Interviewer: The target is the bacterial UPF0235 protein A3J41_02110: MALIIDLKVVTQSGKSMLVLDKSGMLKCFVKAAPEDGKANREVIQIIADCCKISKKQVEIIQGLTSRKKRLVIETEMNYEQLLCKLNGGVQKKIF

The starting minibinder is: HHHSEDSWYLSPEEEEYSRRRSRRFQRRARRQFRRLMRNGSVRQIKDFINYVFYYLVDNDFSGRDVDIVDEFTREFERRQRQ

Co-folded model of the target and the binder:
Amino acid sequence: MALIIDLKVVTQSGKSMLVLDKSGMLKCFVKAAPEDGKANREVIQIIADCCKISKKQVEIIQGLTSRKKRLVIETEMNYEQLLCKLNGGVQKKIF
Amino acid sequence: HHHSEDSWYLSPEEEEYSRRRSRRFQRRARRQFRRLMRNGSVRQIKDFINYVFYYLVDNDFSGRDVDIVDEFTREFERRQRQ
Repeated sequence: MALIIDLKVVTQSGKSMLVLDKSGMLKCFVKAAPEDGKANREVIQIIADCCKISKKQVEIIQGLTSRKKRLVIETEMNYEQLLCKLNGGVQKKIF
Repeated sequence: HHHSEDSWYLSPEEEEYSRRRSRRFQRRARRQFRRLMRNGSVRQIKDFINYVFYYLVDNDFSGRDVDIVDEFTREFERRQRQ
């Protein structure tokens, strides 16, 4: 089963996190600089951790050199289920 | 020589706009945070920190800009321990 998602990467953050903005765009904050591979590897790790799957089950299929990326994720979750996992980290507020 | 607006890198004009917007927002946010730390309730301070976080997220500020939220959070938590 495969889930395709779009997200926007924000680099050089103090924290790694996934955040849904008010427009419905999923933003992935990474600590890495935007150098080839570093930010991309961190994005993959964050998604894999969120889905509790192997990094090998996450692939960037569009936007390797762009802030906007499309990923394919080997998971049984649908997009709404993925977003529910975010609520413990982002939608529940900093406080 | 032109990148798409979604590329990793910004043009010099885009960088300058981003830096000016960042400095302006950070000055305002710090001023309001200090005011709330002097005169505000615990609830008002928490609400302001959450507001700053989502404002930065919603308006495409940089990851470095979002670090101000950690600064405010640490300062607030330090005060709560005292």

Designer: All structures and outcomes here are computed predictions, and no binding has been measured.

Interviewer: What does S7D+K46R+D67N do to the binder?

Designer: Binder S7 hydrogen-bonds through its backbone to target R67, K46 rests on target F95, and D67 bonds to the backbone of target G14. The variant is a predicted gain and becomes the running best. Those contacts persist, while D7 adds hydrogen bonds to target S66 and R67, and N67 meets target S13. The added contacts may outweigh those that binder D6 loses, but no replacement is isolated.

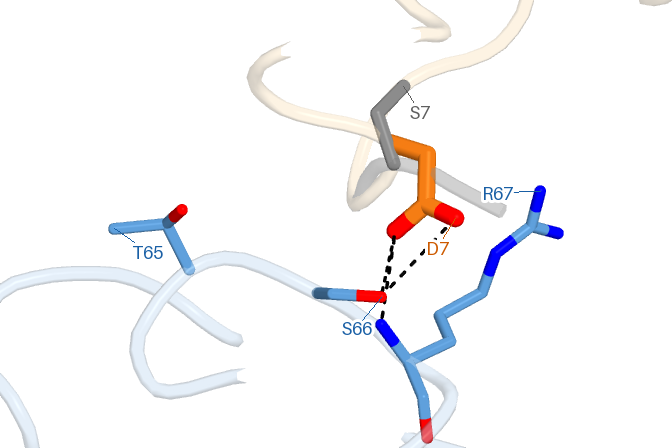
S7D beside target T65, S66 and R67, with the old side chain gray, the new one orange and target residues blue. Dashes in these pictures mark polar contacts in a single prediction; the text follows the consensus of the predictions, so the two can differ.

Interviewer: And Y54F+T73I?

Designer: Binder Y54, in helix 2, touches target V90, while T73, in helix 3, has no steady partner. The pair is computed to be favorable and is carried forward. F54 lies against target K92 and I94, and I73 reaches target F95. Shedding two hydroxyls probably suits this largely nonpolar end of the target.

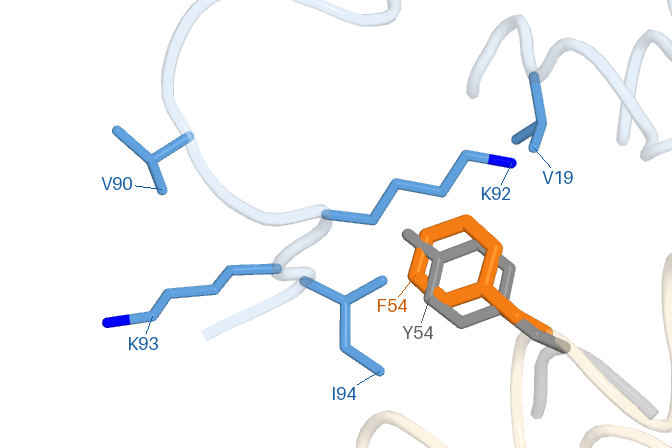
Y54F with target V90, K92 and I94.

Interviewer: What about R46K+V57T+F61R?

Designer: Binder R46 touches target F95, V57 sits against target V19, D21 and F29, and loop residue F61 grazes target V10. The result is a large predicted loss, with no reliable placement of the binder. Lysine already served at 46, so I suspect the polar threonine or the added loop charge.

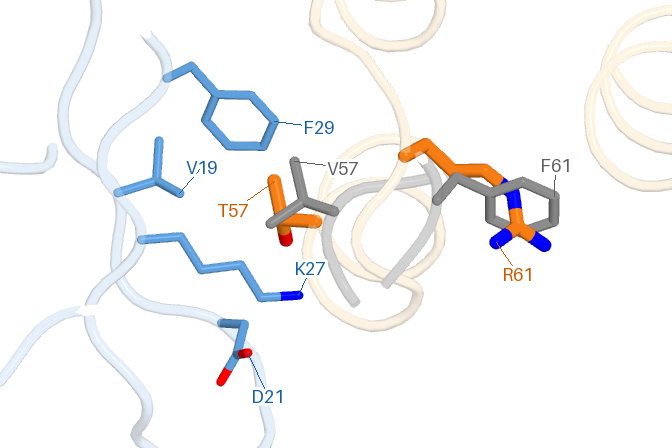
V57T and F61R with target V19, D21, K27 and F29.

Interviewer: How does W8Q+R46W+S62N fare?

Designer: Binder loop residue W8 spreads over target V9, T11, P34, S66 and R67. R46 meets target F95, and S62 brushes target V10. By the model, this variant is much less likely to bind. The complex is too uncertain for its contacts to explain why.

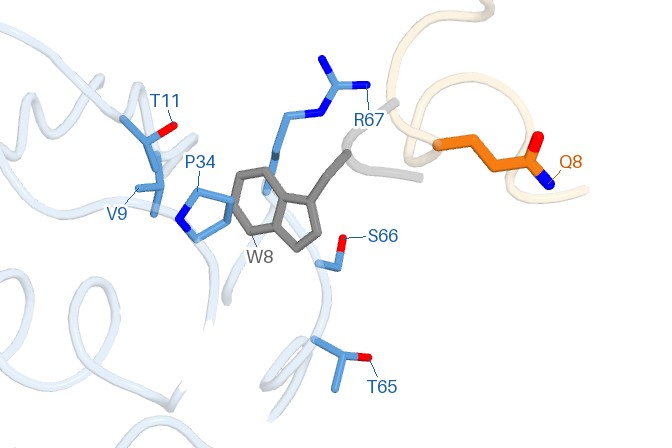
W8Q, laid onto the earlier pose, with target V9, T11, P34 and R67.

Interviewer: What happens with N50V+R64L?

Designer: Binder N50 touches target K93 and hydrogen-bonds to the backbone of target I94. R64 holds target Q12 through both backbone and side chain. The pair is computed to be strongly unfavorable. V50 finds target F95, but L64 has no steady contact, and binder F54 loses its packing. Neither new side chain can hydrogen-bond, which may be the cost.

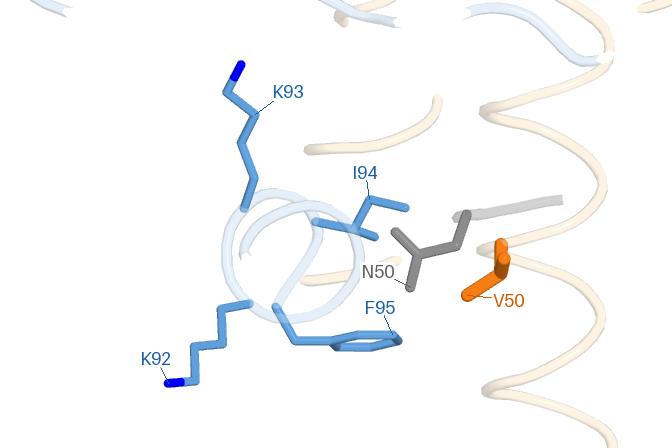
N50V near target K93, I94 and F95.

Interviewer: And F53V+V57G+V66E?

Designer: Binder F53 nestles among target K15, M17, V19 and I94, while V57 and V66 share target F29. The predicted loss is large, and the model cannot settle on an arrangement. Shrinking two side chains and charging a third plausibly dismantles the hydrophobic center.

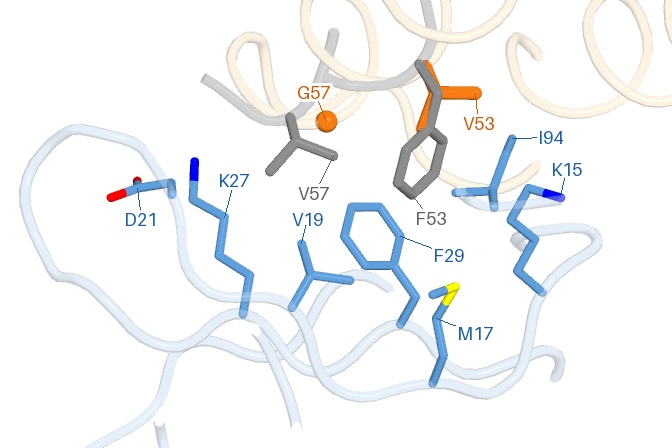
V57G and F53V, laid onto the earlier pose, with target M17, V19, F29 and I94.

Interviewer: What of W8Y+F76W?

Designer: Binder W8 covers the patch around target P34, and F76 touches target F95. The prediction is essentially unchanged, so the running best stays. Y8 covers much the same patch and hydrogen-bonds to target K69, while W76 keeps target F95. One aromatic ring seems to stand in for another.

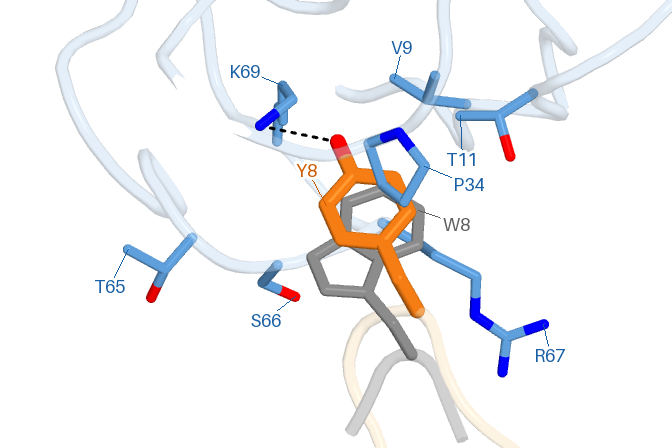
W8Y with target T11, P34, R67 and K69.

Interviewer: How about R64I+V69T+D70L, in helix 3?

Designer: Binder R64 bonds to target Q12, V69 skims target K15 and I94, and D70 forms a salt bridge with that lysine. This is computed to be very unfavorable, leaving no dependable complex. Losing the two charged side chains is a plausible cause.

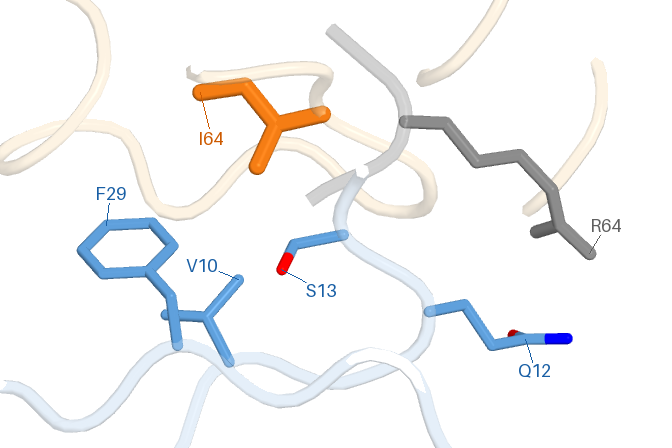
R64I near target V10, Q12, S13 and F29.

Interviewer: What does W8E+A29V+N50Q give?

Designer: Binder W8 has its broad patch, A29 in helix 1 has no steady contact, and N50 meets target K93 and I94. By the model this variant is more likely to bind, and it becomes the running best. E8 lies along target R67 and hydrogen-bonds to it, Q50 bonds to target Q91, and V29 stays free. An acid may suit that arginine, and glutamine offers longer reach, but the credit cannot be divided.

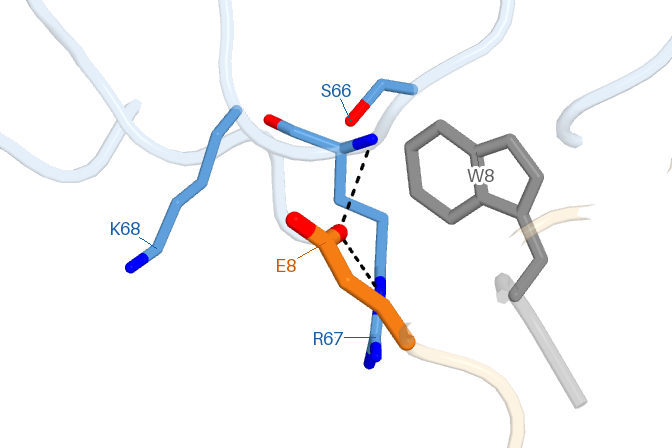
W8E, with the old binder laid onto the new pose, beside target S66, R67 and K68.

Interviewer: And F76Y+R79Y?

Designer: In the running best, neither of these helix 3 residues steadily touches the target. The pair is computed to be neutral and is not kept. The tyrosines find no partner either, which probably explains it.

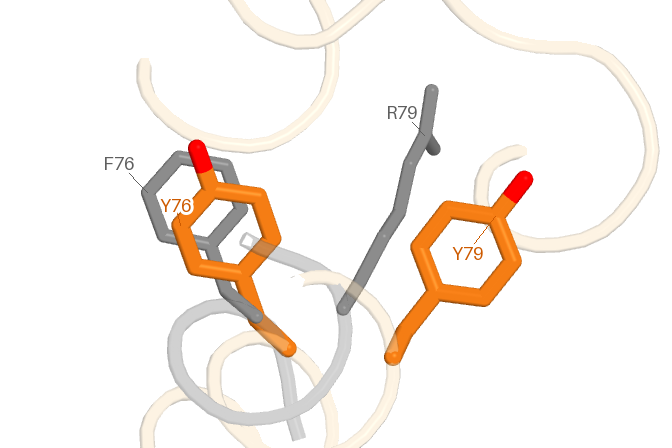
F76Y and R79Y, with no target residue close enough to draw.

Interviewer: What about Q26R+F61Y+Q80L?

Designer: Binder Q26 and Q80 lack steady contacts, and F61 only grazes target V10. This one is a predicted loss. The new residues behave much like the old, and binder F76 even regains target F95, so the contacts do not explain it.

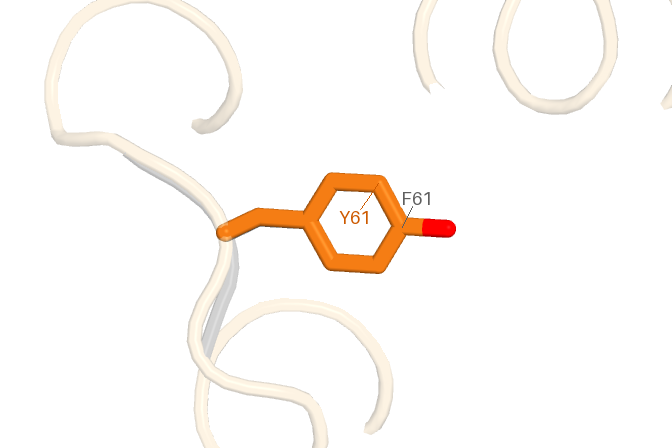
F61Y, with no target residue near enough to show.

Interviewer: How does E8L+F54Y+N67D do?

Designer: Binder E8 engages target R67, F54 rests on target V90 and I94, and N67 bonds to target G14. The model makes it far less likely to bind. L8 packs around target P34 and R67 without the hydrogen bonds, Y54 loses target V90, and D67 keeps its bond. Binder Q50 also lets go of target Q91. Undoing parts of earlier gains may add up.

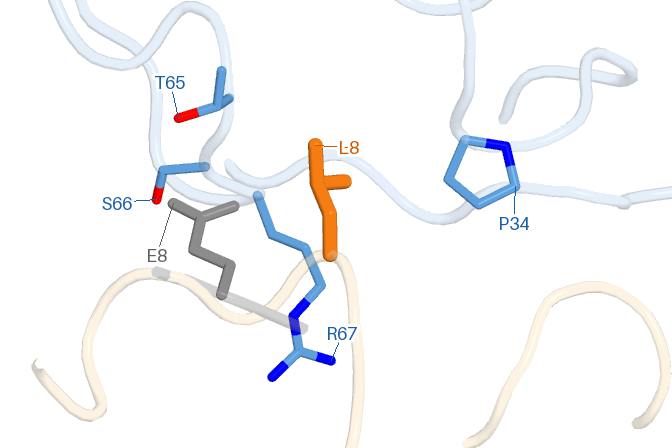
E8L, with the old binder laid onto the new pose, near target P34, T65, S66 and R67.

Interviewer: And V57D+R64T?

Designer: Binder V57 lies against target D21 and F29, and R64 against target Q12. A large predicted loss follows, with no trustworthy placement. Aspartate would face the target's acidic D21, so repulsion is a reasonable guess, though the shorter residue at 64 may contribute.

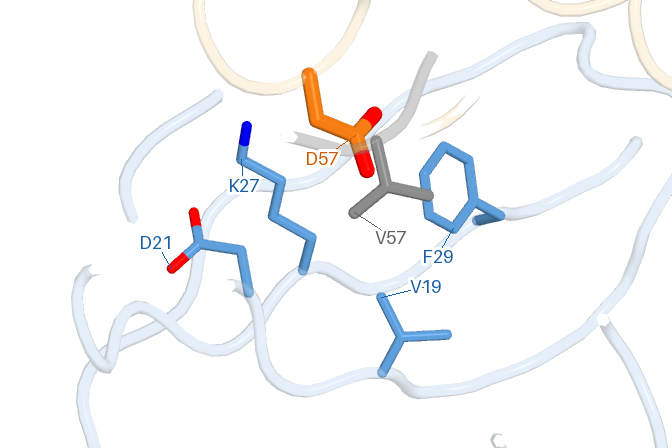
V57D with target V19, D21, K27 and F29.

Interviewer: What comes of F54L+V57K+D70A?

Designer: Binder F54 covers target V90 and I94, V57 meets target D21 and F29, and D70 pairs with target K15. It is computed to be strongly unfavorable, and the geometry is unresolved. Position 57 may tolerate neither charge, but a ring and a salt bridge disappear too.

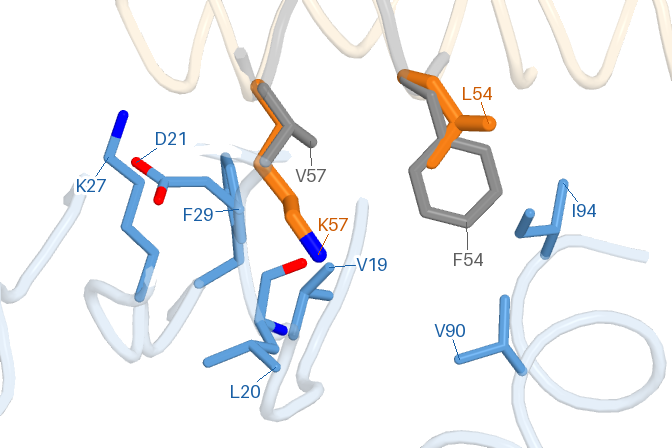
V57K and F54L, laid onto the earlier pose, with target D21, F29, V90 and I94.

Interviewer: What about E8D+F54L+D60K?

Designer: Binder E8 holds target R67, F54 sits on target V90 and I94, and loop residue D60 bridges target K8 and K27. Binding becomes much less likely by the model, which offers no clear complex. Putting a lysine beside two target lysines is my main suspect.

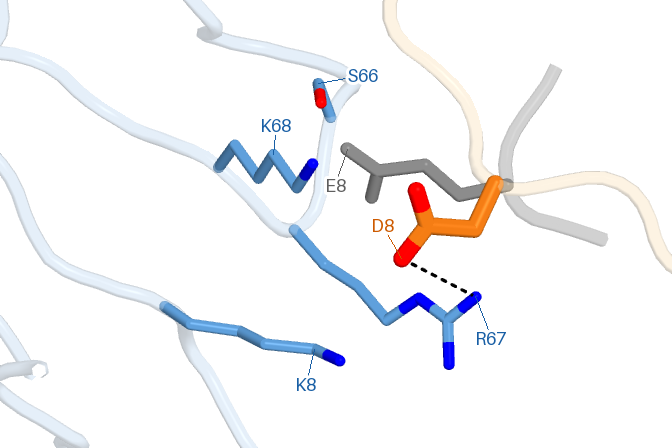
E8D near target K8, S66, R67 and K68.

Interviewer: And R46W+R64L+D70Q?

Designer: These binder residues contact target F95, Q12 and K15, respectively. The predicted loss is large, with the binder's position uncertain. Glutamine cannot form the salt bridge, leucine lacks arginine's polar reach, and tryptophan may be too bulky, so any could be responsible.

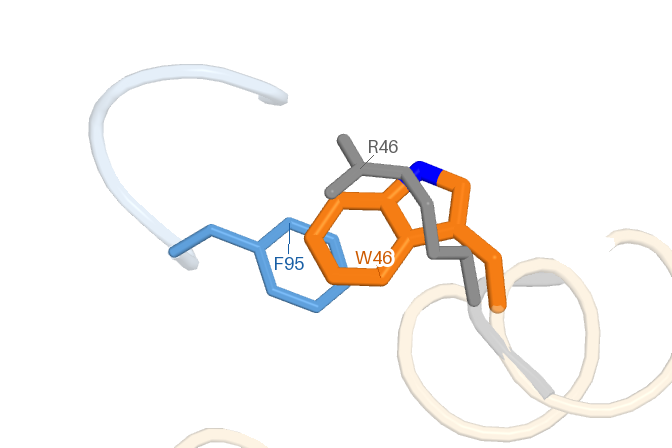
R46W, laid onto the earlier pose, beside target F95.

Interviewer: How does Q26R+F76Y fare?

Designer: Neither binder residue has a steady target partner. The prediction hardly moves, and the running best stays. Both new side chains remain off the interface. This hints that the loss with Q26R+F61Y+Q80L comes from its other replacements.

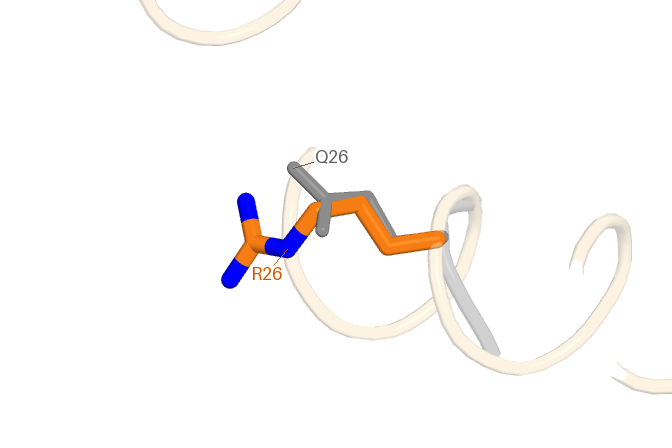
Q26R, with no target residue close enough to draw.

Interviewer: Which design is best overall?

Designer: It carries S7D+W8E+A29V+K46R+N50Q+Y54F+D67N+T73I, a large predicted gain over the start, with a confidently modelled interface. Its sequence is: HHHSEDDEYLSPEEEEYSRRRSRRFQRRVRRQFRRLMRNGSVRQIRDFIQYVFFYLVDNDFSGRDVNIVDEFIREFERRQRQ

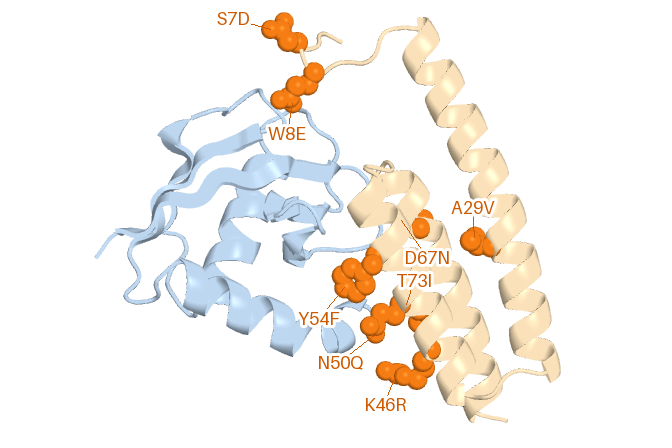
The final complex, with the target pale blue, the binder pale orange and side chains that differ from the start as orange spheres.

Interviewer: What does this target want from a binder?

Designer: The predictions favor a nonpolar center. That means phenylalanines at binder 53 and 54 against target M17, V19, V90 and I94, valines at 57 and 66 on target F29, and isoleucines at 49 and 73 joining R46 on target F95.

Around it they favor matched polar groups: acids at binder 60 for target K8 and K27 and at 70 for target K15, glutamate at 8 for target R67, arginine at 64 for target Q12, and amides at 50 and 67 for target Q91 and G14.

They disfavor shrinking or charging the center, removing the salt bridges, replacing binder R64 or putting tryptophan at 46. Each of those warnings is inferred from replacements made in combination.